# Side-chain replacements in a minibinder against a NIPSNAP domain protein

The target is a NIPSNAP domain-containing protein from Chloroflexota, possibly a single domain of it. Its binding site spans strands, helices and loops, and combines aromatic and aliphatic surfaces with several arginines.

Target sequence: MTPSTTTPQHTQESPVIHEFRTYDLKPGSIGAYIHRVADVIEERQKLSPLVGYFYTEIGRLNRVLHIWQYDSVEHRNEMRAAAVAGGNWPPKTHELIEHQYSEIFVPATFLPPLEIERKIGPIFEMRAYTLQPQTTPAWMEAWGQKIKERMELSQPVGIWTSELGQLNRWWHMWSYESWEHRTEARKKFAEIGWPPSSGSLPMAQENMLYNAMPFSPVQ

The starting design is a three-helix minibinder of 65 residues: GMTKEELKRELEEAMREAEEIDKDIKSEKNQRNKEILKERLKEIVLQIGGDPELQQMYLKVLHTL

Here is the predicted structure of the unmutated complex.
Amino acid sequence: MTPSTTTPQHTQESPVIHEFRTYDLKPGSIGAYIHRVADVIEERQKLSPLVGYFYTEIGRLNRVLHIWQYDSVEHRNEMRAAAVAGGNWPPKTHELIEHQYSEIFVPATFLPPLEIERKIGPIFEMRAYTLQPQTTPAWMEAWGQKIKERMELSQPVGIWTSELGQLNRWWHMWSYESWEHRTEARKKFAEIGWPPSSGSLPMAQENMLYNAMPFSPVQ
Amino acid sequence: GMTKEELKRELEEAMREAEEIDKDIKSEKNQRNKEILKERLKEIVLQIGGDPELQQMYLKVLHTL
């Protein structure tokens, strides 16, 4: 016998992926969009977890963002095919949409696993950085050391790094219970050393304020 | 180019502007001011180099916007 025949019993499970779907709608379409998604979203959520479903308040107007968790790209493909085969997906929104984008992100390693249904809003602020190449590990380490202190001020919906699509993205969405809460939290950043130093600067930054849609599990 | 002291003064002013913008970020005036400030920050970042103090000042402004 070959004594080296060792079947791997386990590989480290790959991290979950989050698919970000970003849609730019025709002006004036958000109300119709919400109603049409509402008709079908409950059945769709039985197939894979919805992380959150948002539309812009400030930033790129008429933009929708919805985020889905999957175990892998293969799992994502299977669940989306099943949704179409079930006959209720996609929602009847094609005429409202001018552009659609899909990108794959991975949640930051220092965050806990996805929690179903969180009441942490209603204010959601996405901050979207583009990092210099090869600097993400240092950002992960630096933010991991300070995240507990930052979470005492308000909760993240998530913190993500890019996996497929535009590379070197560091996206982080934070929640606040009110504008007053946001103001008070941000006054305390200096006390806790936020943002932490990662040894590099981002190359680009955008931010958007989002409203959660009525059926978003994060509210 | 700008000296380190000039860059520090620019970043301190940028921080004050970012804080004013943050007080009412839904305002159209403040959204315009934010875009103007972001353009100024692009010029500043080219001159910071590897100076850790200037980098941290820049990052704080960027995070406030």

All structures and changes in binding described here are predicted, and none has been measured. Each candidate is built from and compared with the current lead, initially the starting design.

## Q55A and L62Y

The Q55A, L62Y variant should bind less tightly than the current lead. In the binder's third helix, Gln55 originally touches target Leu201, and Leu62 rests against target Pro202 and Gln205. The candidate cannot be placed reliably, leaving the cause open, and is dropped.

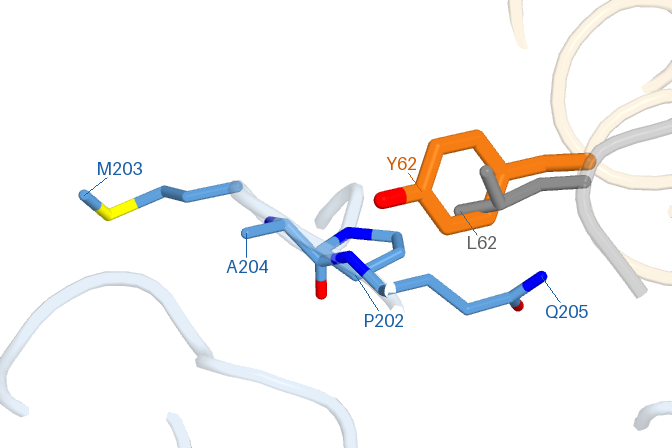
L62Y near target Pro202 to Gln205, with the old side chain gray, the new one orange and target residues blue. Each close-up shows one of several predicted models, with close polar atoms joined by dashes; the text goes by what most predictions agree on, which may be fewer bonds.

## D22V

If D22V is introduced, binding is predicted to suffer. Asp22, in the binder's first helix, forms salt bridges with target Arg182 and Arg186. No dependable pose emerges for valine, but lost charge pairing is a plausible cause. Aspartate stays.

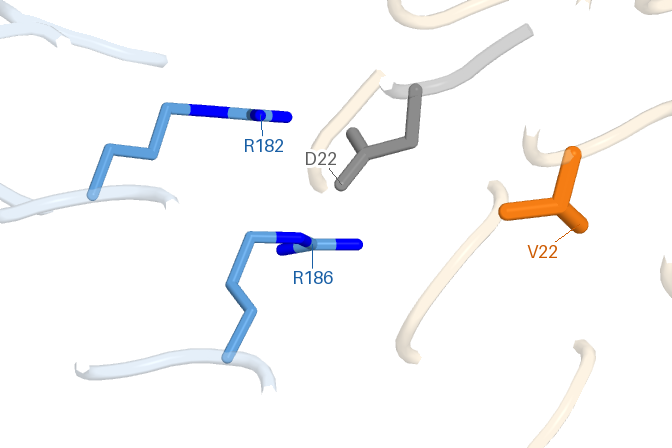
D22V, laid onto the earlier design's pose, beside target Arg182 and Arg186.

## Q55I

Carrying Q55I, the modelled complex appears about as stable as the current lead. Isoleucine keeps glutamine's contact with target Leu201 and also reaches Gly199 and Ser200. Covering more of this stretch brings no evident benefit, and glutamine is retained.

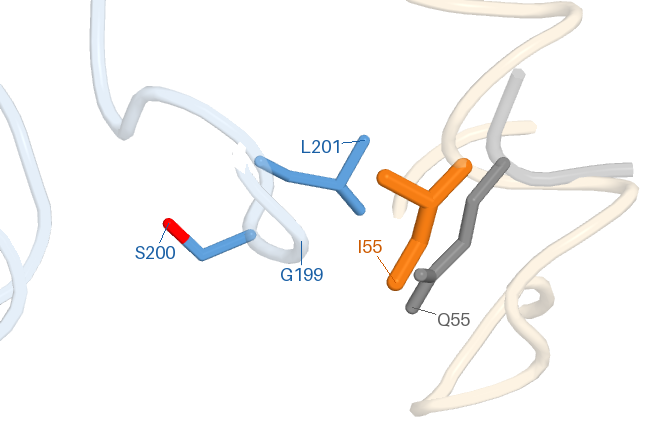
Q55I beside target Gly199, Ser200 and Leu201.

## K38S and L65Q

Once K38S and L65Q are introduced, the design is expected to become a weaker binder. Binder Lys38, in the second helix, only grazes target Gln205 and Glu206, while the backbone of the binder's terminal Leu65 hydrogen-bonds to target Arg127 and Asn207. The candidate's placement is too uncertain to explain the loss, and it is discarded.

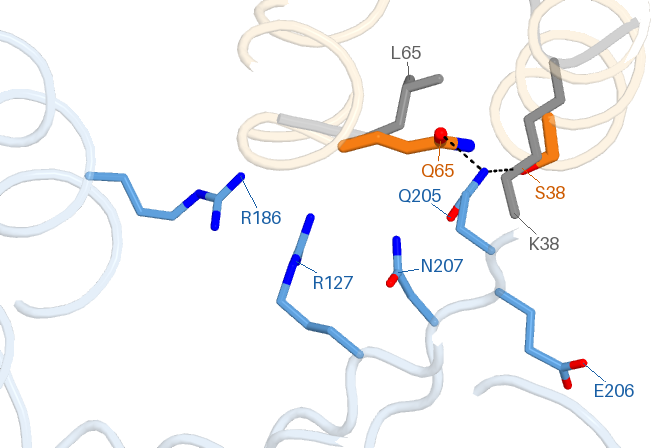
L65Q and K38S with target Arg127, Arg186 and Gln205 to Asn207.

## K38R and L62F

For K38R with L62F, the prediction is much better binding. Binder Arg38 lies against target Gln205 and Glu206, which lysine hardly reached, and hydrogen-bonds to the Gln205 backbone. Binder Phe62 keeps leucine's packing partners, adds target Tyr129 and Ala204, and moves its backbone hydrogen bond from target Arg127 to Gln205.

The broad ring probably fills this surface more completely, while arginine offers greater reach and more hydrogen-bond donors. Their shares of the gain cannot be separated here, and both enter the current lead.

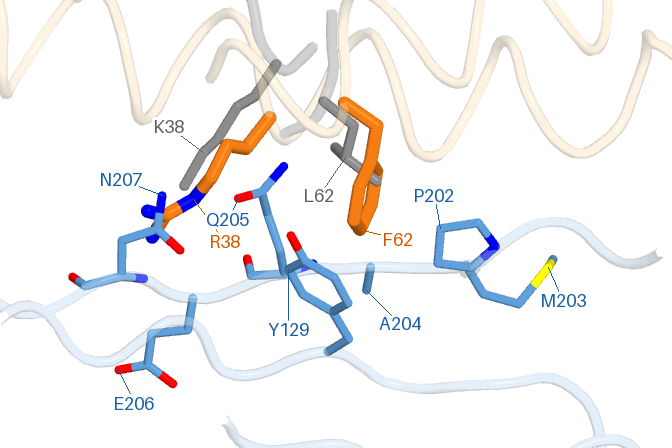
L62F and K38R with target Tyr129 and Pro202 to Asn207.

## H63F

The H63F variant should bind more tightly than the current lead. Near the end of the binder's third helix, His63 touches target Tyr129 and Pro195 and hydrogen-bonds to the tyrosine. Phenylalanine gives up that bond, preserves the packing and backbone bonds, and reaches target Trp139. These surroundings seem to suit a nonpolar ring, although new hydrogen bonds from binder Lys34 and Arg38 to target Asn207 may also help. The replacement is carried forward.

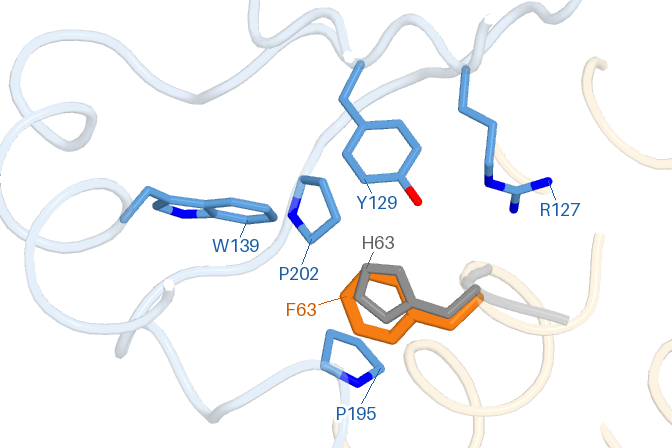
H63F among target Arg127, Tyr129, Trp139, Pro195 and Pro202.

## I25P and Y58H

If I25P and Y58H are introduced, the predicted verdict is severe impairment. Ile25, in a binder loop, meets target Trp179, Arg182 and Leu209. Tyr58, in the binder's third helix, covers target Leu201 and hydrogen-bonds to the Pro202 backbone. Both replacements could reduce nonpolar contact, but there is no trustworthy pose to confirm this. Neither is kept.

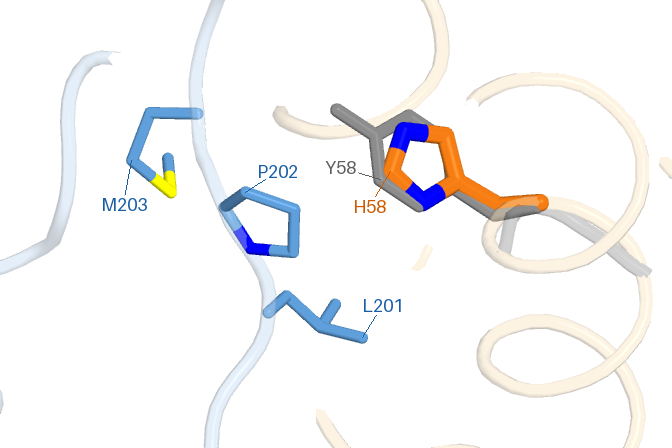
Y58H, laid onto the earlier design's pose, near target Leu201, Pro202 and Met203.

## V45K and Q55N

Carrying V45K and Q55N, the modelled complex appears far less stable, and the current lead stands. Val45, in the binder's second helix, touches target Leu201 and Met203, whereas lysine retains only Leu201. Binder Asn55 meets that leucine as glutamine did. A charge beside this hydrophobic patch is the likelier cause, though it is not tested alone.

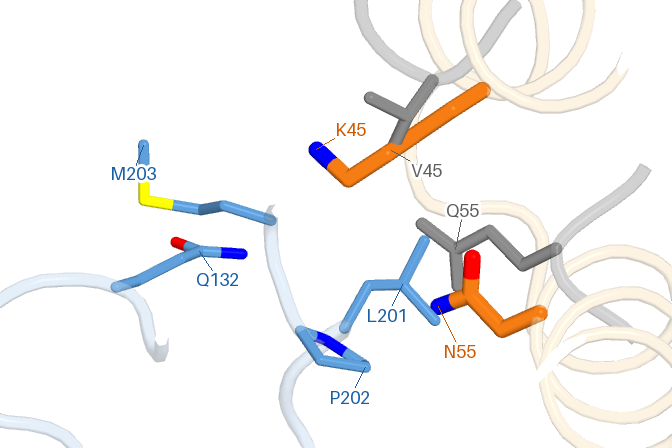
V45K and Q55N with target Gln132 and Leu201 to Met203.

## I36A

Once I36A is introduced, predicted binding is neither appreciably tighter nor weaker. Neither side chain at this second-helix position makes lasting contact with the target, which may explain the tolerance. The current lead keeps isoleucine.

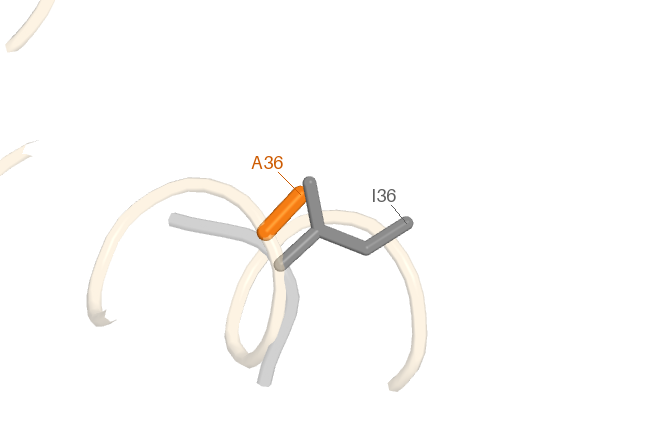
I36A, with no target residue close enough to draw.

## F62M

For F62M, the prediction is much worse binding. Methionine still touches target Pro202 and Gln205 but loses Tyr129 and Ala204, and binder Arg38 loses its contacts with target Gln205 to Asn207. This single replacement supports the importance of phenylalanine, which stays. Its rigid ring may both cover the surface and steady nearby interactions.

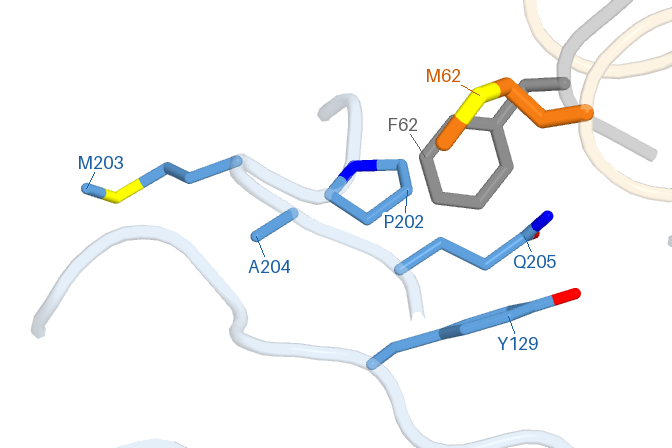
F62M beside target Tyr129 and Pro202 to Gln205.

## K23A and K26R

The K23A, K26R variant should bind more tightly than the current lead. Binder position 23, in the first helix, has no persistent target contact before or after. In the following loop, Arg26 lies against target Ile58 and Trp179 just as lysine did. Binder Phe63 newly touches target Pro202, but the contacts offer no clear explanation. Both replacements are adopted.

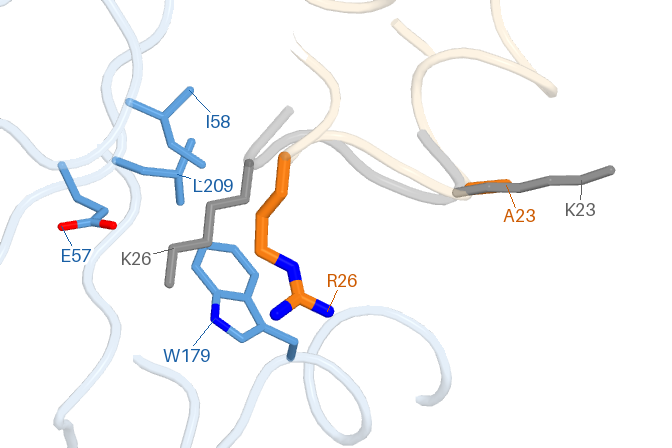
K26R and K23A with target Glu57, Ile58, Trp179 and Leu209.

## F62M and F63V

If F62M and F63V are introduced, binding is expected to deteriorate sharply. Both binder positions lose target Tyr129, and Val63 also gives up target Trp139 and Pro202 while gaining Phe189. Lost aromatic packing is a reasonable explanation, but F62M is already damaging alone, so valine's share is unknown. Both rings are retained.

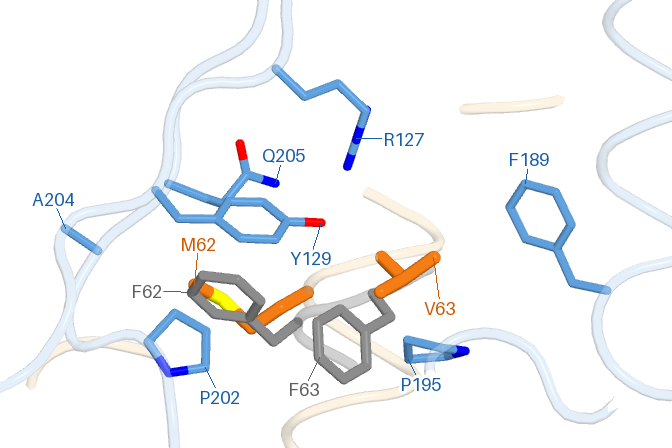
F63V and F62M with target residues including Tyr129, Phe189, Pro195 and Pro202.

## Y58V and L65V

Carrying Y58V and L65V, the complex is predicted to be far less stable, and the candidate is rejected. Valine may be too short to replace binder Tyr58 against target Leu201 and Pro202. With no credible placement, the fate of those contacts, and of binder Leu65's backbone bond to target Arg127, is unknown.

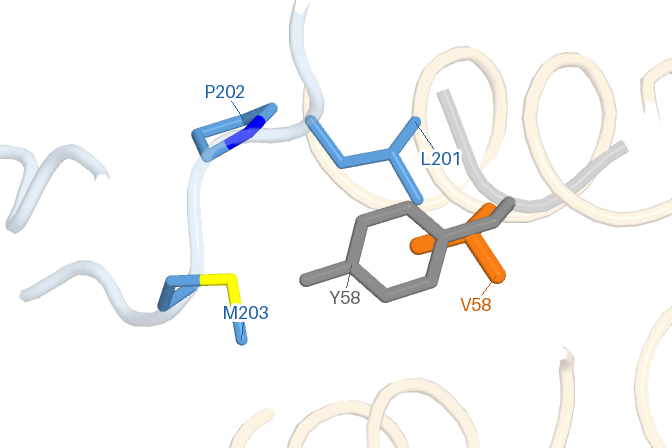
Y58V, laid onto the earlier design's pose, near target Leu201, Pro202 and Met203.

## Y58F and L65M

Once Y58F and L65M are introduced, the design is expected to become a much weaker binder. Binder Phe58 still covers target Leu201 but, lacking the hydroxyl, loses the bond to the Pro202 backbone. The backbone of binder residue 65 switches from target Arg127 to Asn207, and binder Arg38 loses its own bond to that asparagine. Either replacement could be responsible, and neither is kept.

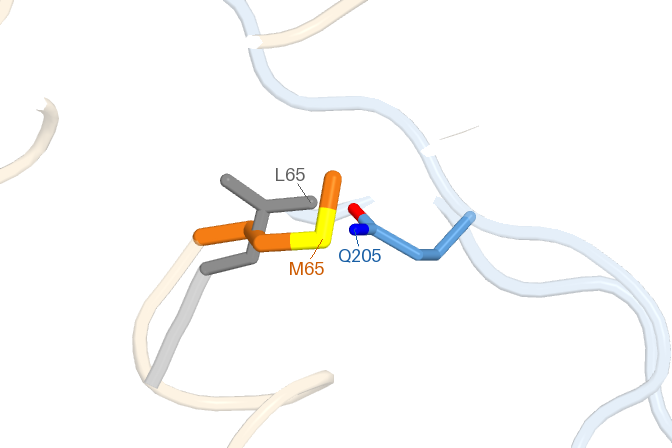
L65M beside target Gln205.

## Q55I and F62I

For Q55I with F62I, the prediction is much worse binding. Binder Ile55 again spans target Gly199 to Leu201, but the pose shifts, and of the ring's packing partners binder Ile62 keeps only target Gln205. Since Q55I was neutral in the starting design, suspicion falls on F62I. The current lead stands.

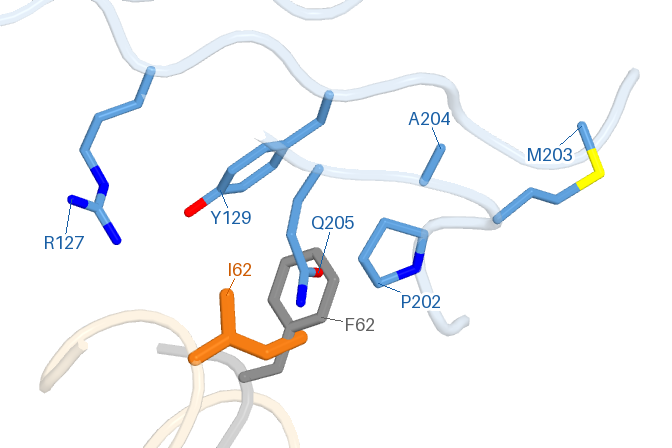
F62I with target Arg127, Tyr129 and Pro202 to Gln205.

## I36K and F62I

The I36K, F62I variant should bind far less tightly than the current lead, and is set aside. Binder position 36 still makes no sustained target contact. Binder Ile62 reaches target Tyr129, Pro202 and Gln205 here, but loses Ala204 and the backbone bond to Gln205. A branched side chain again seems a poor substitute for the ring, although an indirect effect of the lysine remains possible.

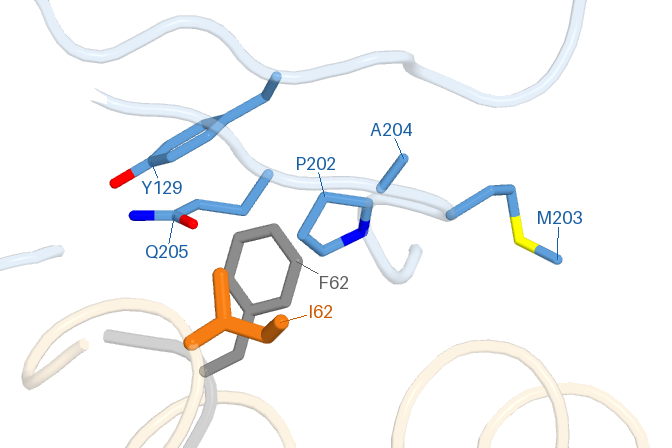
F62I beside target Tyr129 and Pro202 to Gln205.

## R38F and F62Y

If R38F and F62Y are introduced, the computed verdict is a large impairment. Binder Tyr62 preserves phenylalanine's packing and adds hydrogen bonds to the backbone of target Ala204 and Gln205. Binder Phe38 avoids arginine's proximity to the like-charged target Arg127, yet loses target Glu206 and the bond to Asn207. Binder Lys34 and Tyr58 also lose hydrogen bonds. These losses may outweigh the gains, and the pair is not adopted.

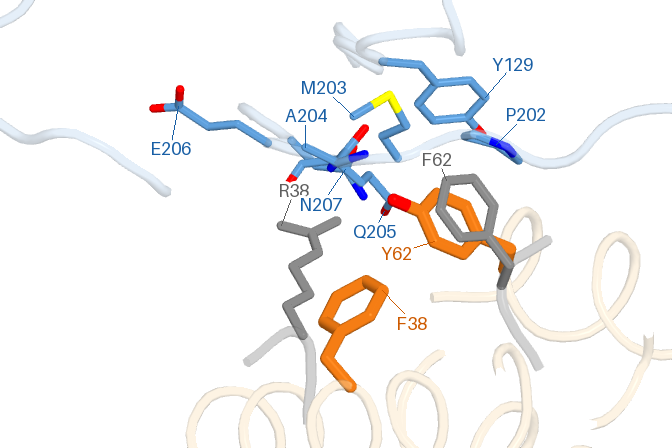
F62Y and R38F with target Tyr129 and Pro202 to Asn207.

## D22R and F62Y

Carrying D22R and F62Y, the complex is predicted to be far less stable than the current lead. Arginine puts a positive charge where binder Asp22 paired with target Arg182 and Arg186, so repulsion is plausible. The pose is unresolved, however, and tyrosine's contribution cannot be separated. Both are discarded.

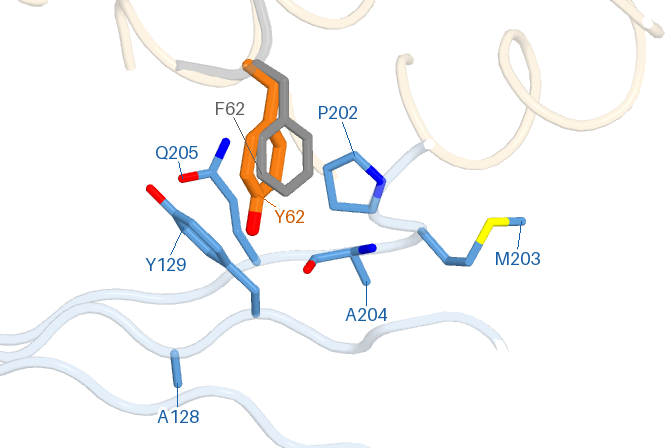
F62Y, laid onto the earlier design's pose, near target Ala128, Tyr129 and Pro202 to Gln205.

## The final design and the target's preferences

The best design combines K23A, K26R, K38R, L62F and H63F. It is predicted to bind far better than the starting design, through a confidently modelled interface.

Final sequence: GMTKEELKRELEEAMREAEEIDADIRSEKNQRNKEILRERLKEIVLQIGGDPELQQMYLKVFFTL

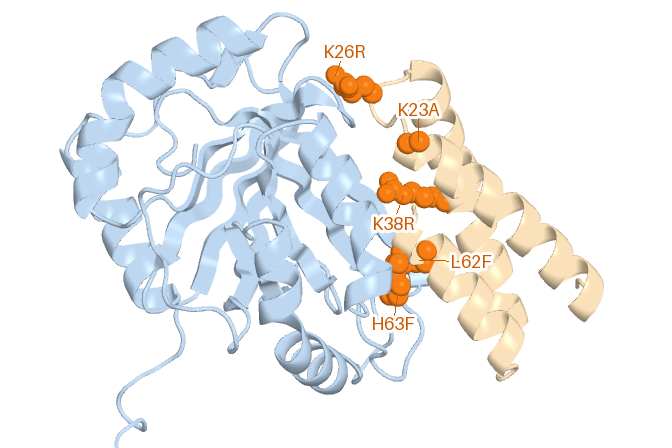
The final complex, with the target pale blue, the binder pale orange and side chains that differ from the start as orange spheres.

The predictions favor phenylalanine at binder positions 62 and 63, against the target surface formed by Tyr129, Trp139, Pro195, Pro202 and Ala204. They also favor aspartate at binder position 22, opposite target Arg182 and Arg186. Single replacements support each of these choices.

Paired replacements suggest, less firmly, that the binder benefits from a long hydrogen-bond donor, Arg38, along target Gln205 to Asn207, from the ring and hydroxyl of its Tyr58, and from nonpolar side chains at its positions 25 and 45. Binder Ala23 and Arg26 are favored together, and every candidate that replaces its Leu65 fares worse. Q55I and I36A are tolerated without benefit.

The predictions argue against removing or reversing the binder's charge at position 22, using an aliphatic side chain at 62 and, more tentatively, placing a charge beside target Leu201 and Met203. Tyrosine at binder position 62 is never tested alone, but appears only in candidates predicted to bind more weakly.